Engineer: The target is the late embryogenesis abundant protein LEA-2 subgroup domain-containing protein from Marinifilum breve.

Target sequence: MLFSSVVFSQQEKCVFFKLVNTSIKNENLNLKMSIENTGDTSLIVYKPSLEAICLSILKVSLIDIESGEIYDVFPCEEVIDLDGIKVNYKDFICLNSHEIFAVNLSFSLNDIVPYLMKNKKYSIRSKFLLSGVDFYPKKEGLVQSDLISNKLPIFY

Starting minibinder: GLEGYTEKVRISDDIVALIRTDPETGKPIVDVFEGDPEDAEPDETINFASNAAAENFIDFLKEINQ

Analyst: All structures and binding effects here are model predictions, so experiments might show something different.

Engineer: The first candidate is Asn47Glu, in a binder loop whose backbone hydrogen-bonds to the target's Asn96. How does it fare?

Analyst: Predicted binding is reduced relative to the starting design, which remains the incumbent. The backbone bond survives, so the contacts don't explain the decline.

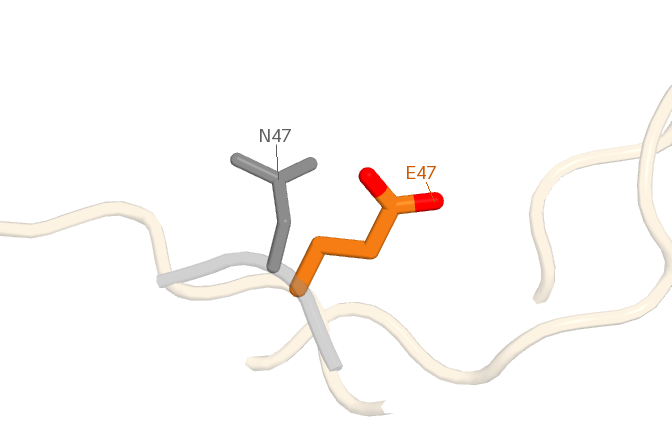
Asn47Glu, with no target residue near enough to draw; close-ups show old side chains in gray, new ones in orange and target residues in blue. Throughout, dashed lines are the polar contacts of just the one model drawn; the text goes by what most predictions agree on, which may be fewer bonds.

Engineer: Next come Asp59Asn and Phe60Leu together, in the binder's helix. Asp59 grazes the target's Lys139, while Phe60 packs against its Ile44, Phe92, Pro137, Lys139 and Leu142.

Analyst: Computed binding goes down sharply, and the binder has no reliable placement. Leucine may underfill that largely hydrophobic patch, but the two mutations' effects can't be separated.

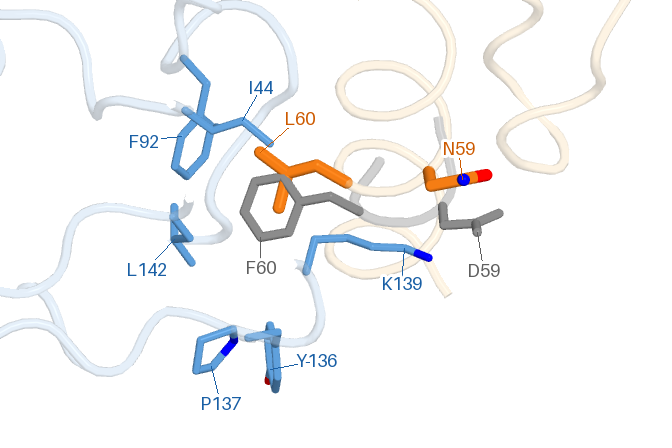
Phe60Leu and Asp59Asn, with target residues Ile44, Phe92, Tyr136, Pro137, Lys139 and Leu142.

Engineer: What about Phe57Ala? That helix residue rests against the target's Ile44 and Cys94.

Analyst: It is expected to be a far weaker binder, and its position on the target becomes uncertain. A methyl group probably leaves a gap where the ring covered nonpolar surface.

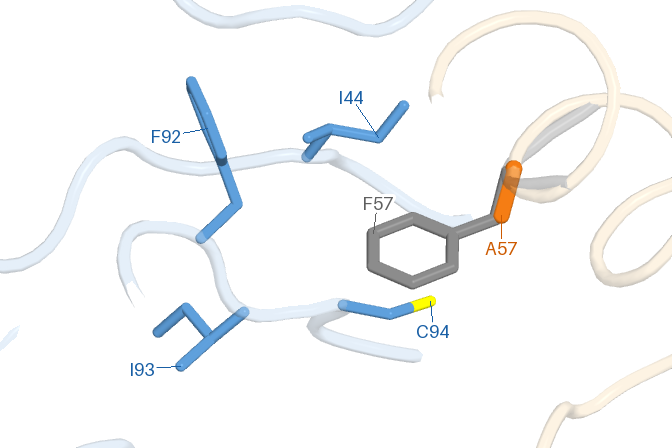
Phe57Ala overlaid on the earlier design's pose, with target residues Ile44, Phe92, Ile93 and Cys94.

Engineer: Now Glu44Arg with Asn56Leu. The binder's Glu44, on a strand, lies against the target's Tyr89, and Asn56, on the helix, hydrogen-bonds to the backbone of the target's Glu140.

Analyst: The pair underperforms badly in silico, with no trustworthy binding arrangement. Arginine reverses a charge and leucine's side chain can't hydrogen-bond, so either could be responsible.

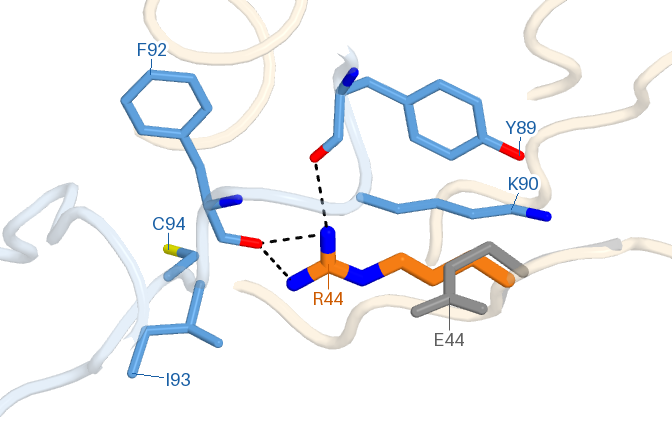
Glu44Arg, with target residues Tyr89, Lys90, Phe92, Ile93 and Cys94.

Engineer: And Asn56Ala alone, at the residue that bonds to the target's Glu140?

Analyst: Predicted binding is greatly reduced, again without a dependable pose. Removing the amide is enough, which suggests that its hydrogen bond helps locate the helix.

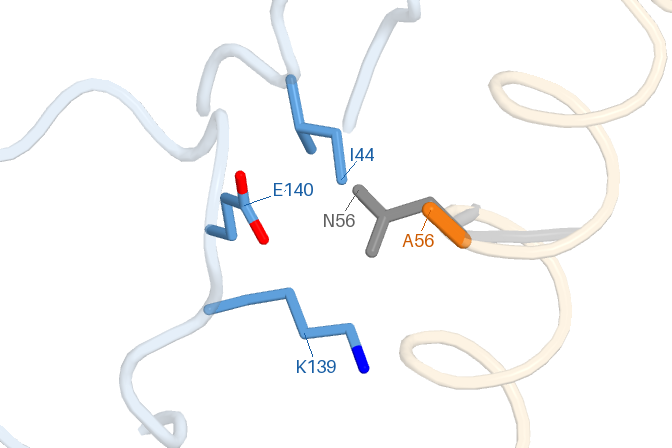
Asn56Ala superimposed on the earlier design's pose, with target residues Ile44, Lys139 and Glu140.

Engineer: Asn56Asp puts a similarly shaped side chain at that same contact. What happens?

Analyst: It is far inferior by the score, and where it would sit is unclear. Asparagine may donate its hydrogen bond to a backbone carbonyl, which charged aspartate cannot do. The target's Glu140 might also repel it.

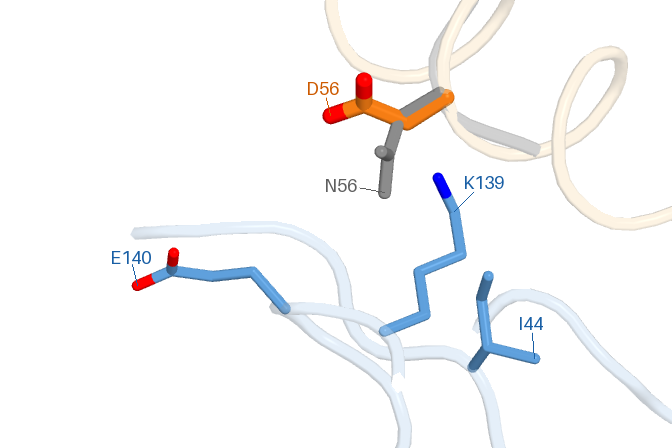
Asn56Asp, with target residues Ile44, Lys139 and Glu140.

Engineer: Val32Ser changes a binder strand residue that packs against the target's Tyr89.

Analyst: Computed binding goes down. Serine still touches the tyrosine, and salt bridges appear from binder Asp43 to target Lys90 and from binder Glu44 to target Lys47. However, Glu44 leaves Tyr89, and binder Ile64 leaves the target's Val87 and Asn88. A small polar group probably covers the tyrosine ring poorly.

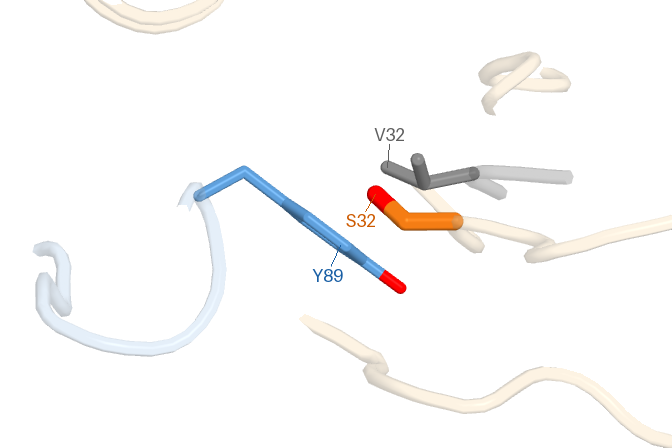
Val32Ser beside the target's Tyr89.

Engineer: Leu61 meets the target's Tyr89 from the binder's helix. How does Leu61Ile do?

Analyst: Predicted binding is improved, making this the incumbent. Isoleucine keeps the tyrosine contact, while binder Ile64 loses touch with target Asn88. The different branching may fit more snugly, though the contacts show no clear cause.

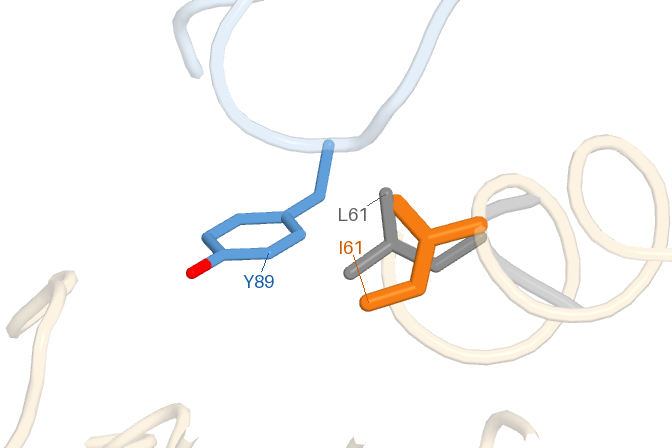
Leu61Ile beside the target's Tyr89.

Engineer: With Ile61 in place, what does Phe57Leu do? Here the ring packs against the target's Ile44.

Analyst: It underperforms the incumbent by a wide margin in silico. Leucine still reaches Ile44, but binder Asn56 no longer rests on target Lys139. Taken with the alanine result, this suggests the site needs the ring's bulk or flat shape as well as hydrophobicity.

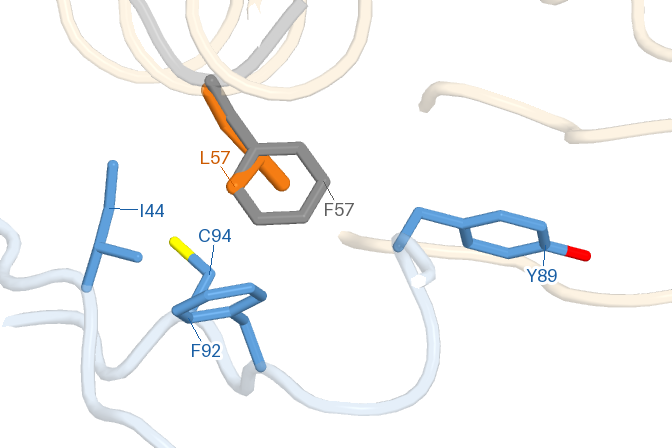
Phe57Leu, with target residues Ile44, Tyr89, Phe92 and Cys94.

Engineer: The next candidate combines Val32Leu and Phe48Pro. Val32 touches the target's Tyr89, and Phe48, in a binder loop, touches the target's Cys94.

Analyst: This is expected to be a stronger binder, and both mutations carry forward. Both contacts persist, binder Ile46 joins in at Cys94, and binder Ile64 regains target Asn88. Leucine may cover the tyrosine better and proline may stiffen the loop, but neither can be credited alone.

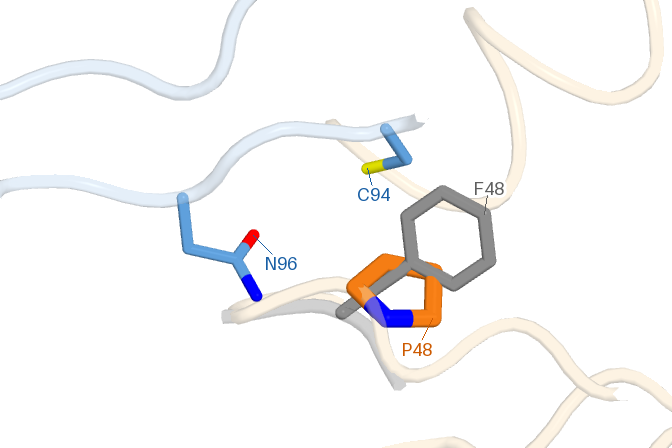
Phe48Pro, with target residues Cys94 and Asn96.

Engineer: What about Ile64Thr, near the end of the binder's helix? Isoleucine contacts the target's Val87, Asn88, Phe92 and Pro137.

Analyst: Computed binding drops steeply. Threonine retains only Pro137, although binder Phe60 picks up target Tyr136. The smaller, more polar side chain apparently cannot span this mostly nonpolar surface.

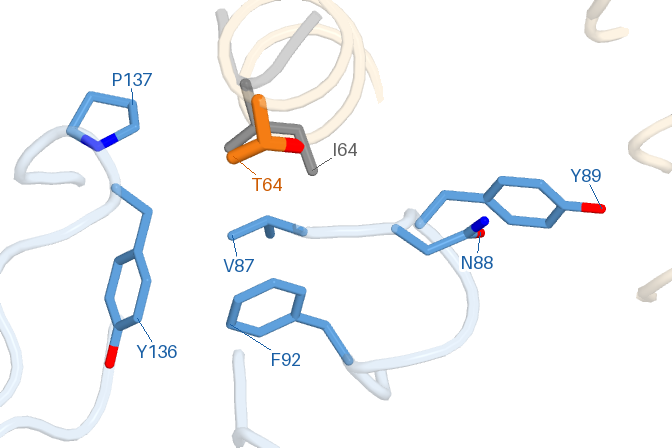
Ile64Thr, with target residues Val87, Asn88, Tyr89, Phe92, Tyr136 and Pro137.

Engineer: Ile15Val shortens a binder strand residue lying against the target's Tyr89.

Analyst: Predicted binding is essentially unchanged, so the incumbent keeps Ile15. Valine maintains the contact, and binder Phe57 adds the target's Phe92 and Ile93. The extra carbon seems dispensable.

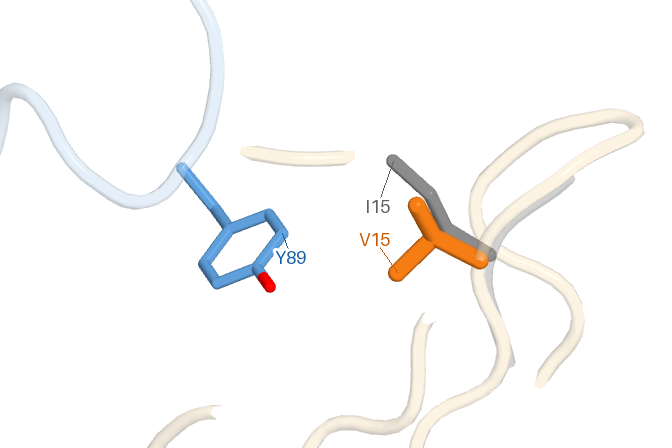
Ile15Val beside the target's Tyr89.

Engineer: Now Asn56Phe. In the incumbent, this asparagine leans on the target's Lys139 and bonds to the Glu140 backbone.

Analyst: The candidate is much inferior by the score. The ring touches the target's Ile44, Lys139, Glu140 and Gly141, but the hydrogen bond is gone. Binder Pro48 loses target Cys94, and binder Ile64 trades target Asn88 for Tyr89. Broader packing seems no substitute for the amide, which every replacement here lacks.

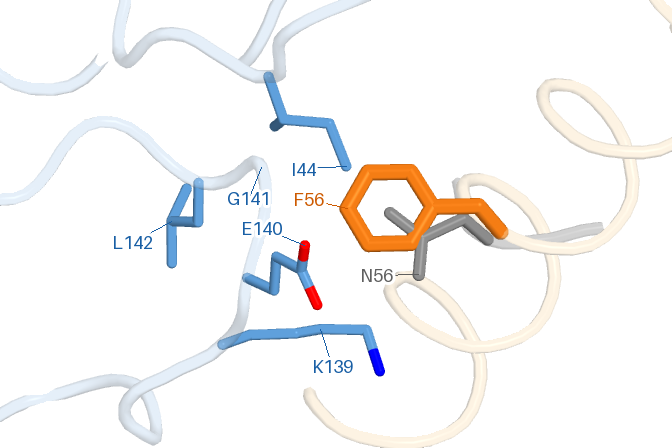
Asn56Phe, with target residues Ile44, Lys139, Glu140, Gly141 and Leu142.

Engineer: Thr21Arg alters a binder strand residue with no lasting target contact. Does it register?

Analyst: Computed binding stays about level, and the mutation is left out. Arginine finds no consistent partner either, probably because the position lies outside the interface.

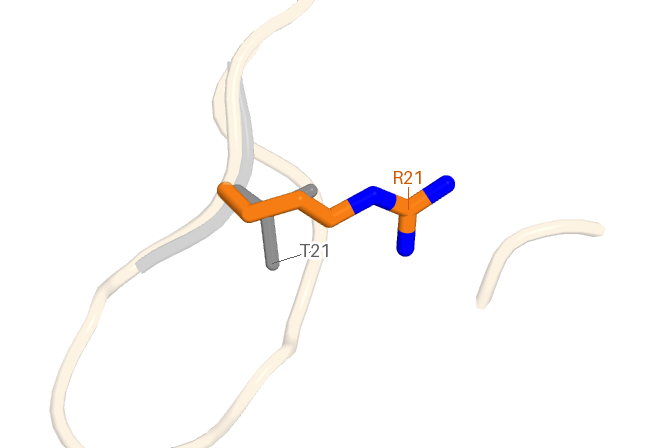
Thr21Arg, with no target residue within drawing range.

Engineer: And Leu32Trp, where the binder's leucine packs against the target's Tyr89?

Analyst: It outperforms the incumbent in silico and replaces it. Tryptophan stays on Tyr89. Binder Glu44 gains a salt bridge to target Lys47, and binder Phe57 and Phe60 reach target Phe92 and Tyr136 respectively, while binder Ile64 gives up target Asn88. The broad ring plausibly covers the tyrosine more fully, consistent with serine's poor showing.

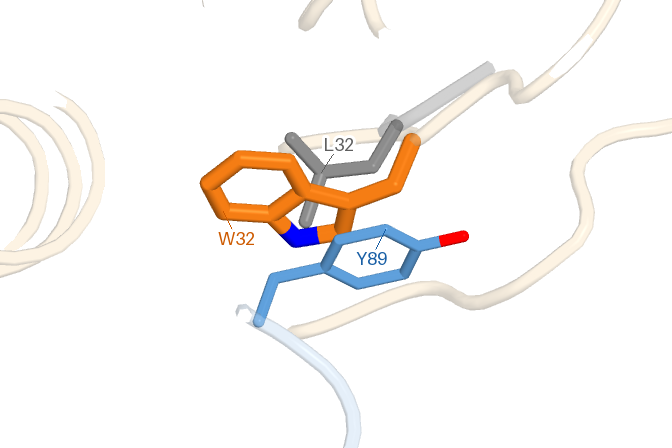
Leu32Trp beside the target's Tyr89.

Engineer: Pro48Gly changes the binder loop residue resting on the target's Cys94.

Analyst: Predicted binding is sharply reduced. Glycine loses Cys94 and only brushes target Asn96, and the salt bridge from binder Glu44 to target Lys47 disappears. Lost packing and a more flexible loop could both contribute.

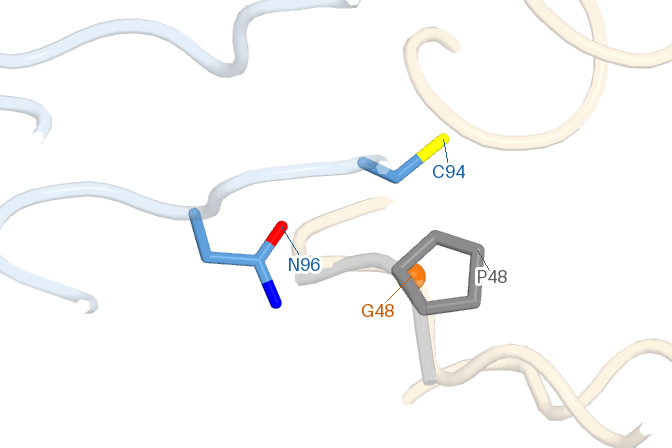
Pro48Gly, with target residues Cys94 and Asn96.

Engineer: What of Glu34Leu? This binder loop glutamate packs against and hydrogen-bonds to the target's Tyr89, and forms a salt bridge with its Lys90.

Analyst: The two are roughly equal by the score, so Glu34 stays. Leucine hardly reaches Tyr89, but binder Asp43 takes over the packing, hydrogen bond and salt bridge, which may explain the tolerance. Binder Glu44 loses its bridge to target Lys47.

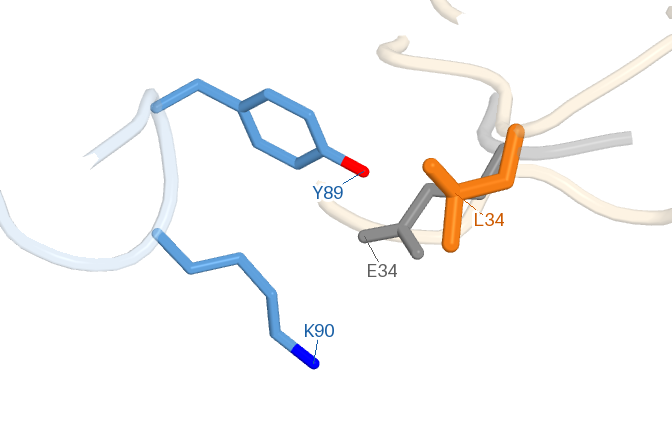
Glu34Leu, with target residues Tyr89 and Lys90.

Engineer: And Phe60Lys? The binder's ring now sits among the target's Ile44, Phe92, Tyr136, Pro137, Lys139 and Leu142.

Analyst: It is expected to be a much weaker binder, with no credible docked position. A flexible, charged chain probably suits this hydrophobic patch poorly, especially beside the target's own Lys139.

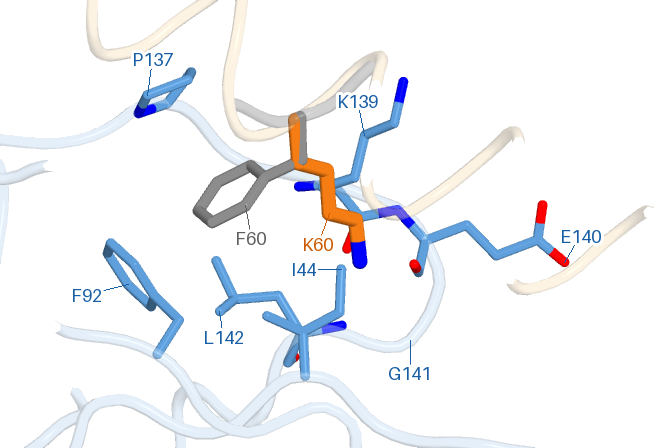
Phe60Lys overlaid on the earlier design's pose, with target residues Ile44, Phe92, Pro137, Lys139, Glu140, Gly141 and Leu142.

Engineer: Which design comes out best overall?

Analyst: The one carrying Leu61Ile, Phe48Pro and Val32Trp, the last reached by way of leucine. Its predicted binding is greatly improved over the start, and its interface is modelled with confidence.

Final sequence: GLEGYTEKVRISDDIVALIRTDPETGKPIVDWFEGDPEDAEPDETINPASNAAAENFIDFIKEINQ

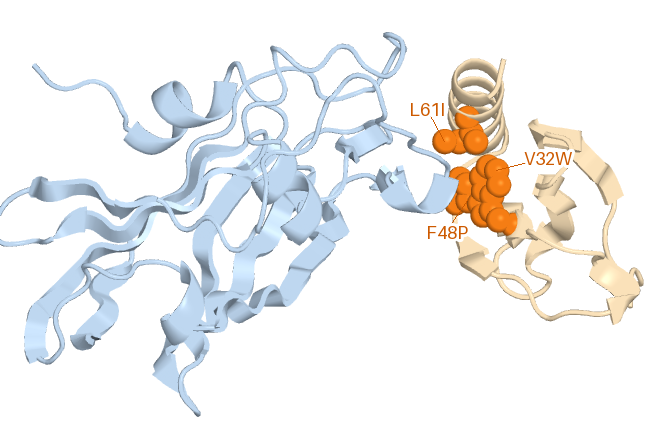
The final complex, with the target in pale blue, the binder in pale orange and side chains that differ from the start as orange spheres.

Engineer: So what does this target want from a binder?

Analyst: The predictions favor a helix with large hydrophobic side chains: Phe57 over the target's Ile44 and Phe92 to Cys94, Phe60 among its Ile44, Phe92, Pro137 and Leu142, and Ile64 between its Val87 and Pro137. Beside them, binder position 56 calls for asparagine, bonded to the target's Glu140 backbone.

They also favor nonpolar cover for the target's Tyr89, with tryptophan at binder position 32, isoleucine at 61 and either isoleucine or valine at 15. An acidic partner for target Lys90 is present, but it need not be binder Glu34. In the binder loop that bonds through its backbone to target Asn96, Asn47 is preferred to glutamate, and Pro48, resting on target Cys94, is strongly preferred to glycine.

The changes to avoid, by these predictions, are shrinking Phe57, putting a charge at 60, placing small polar residues at 32 or 64, and giving up the Asn56 amide, even for a side chain that touches more of the target.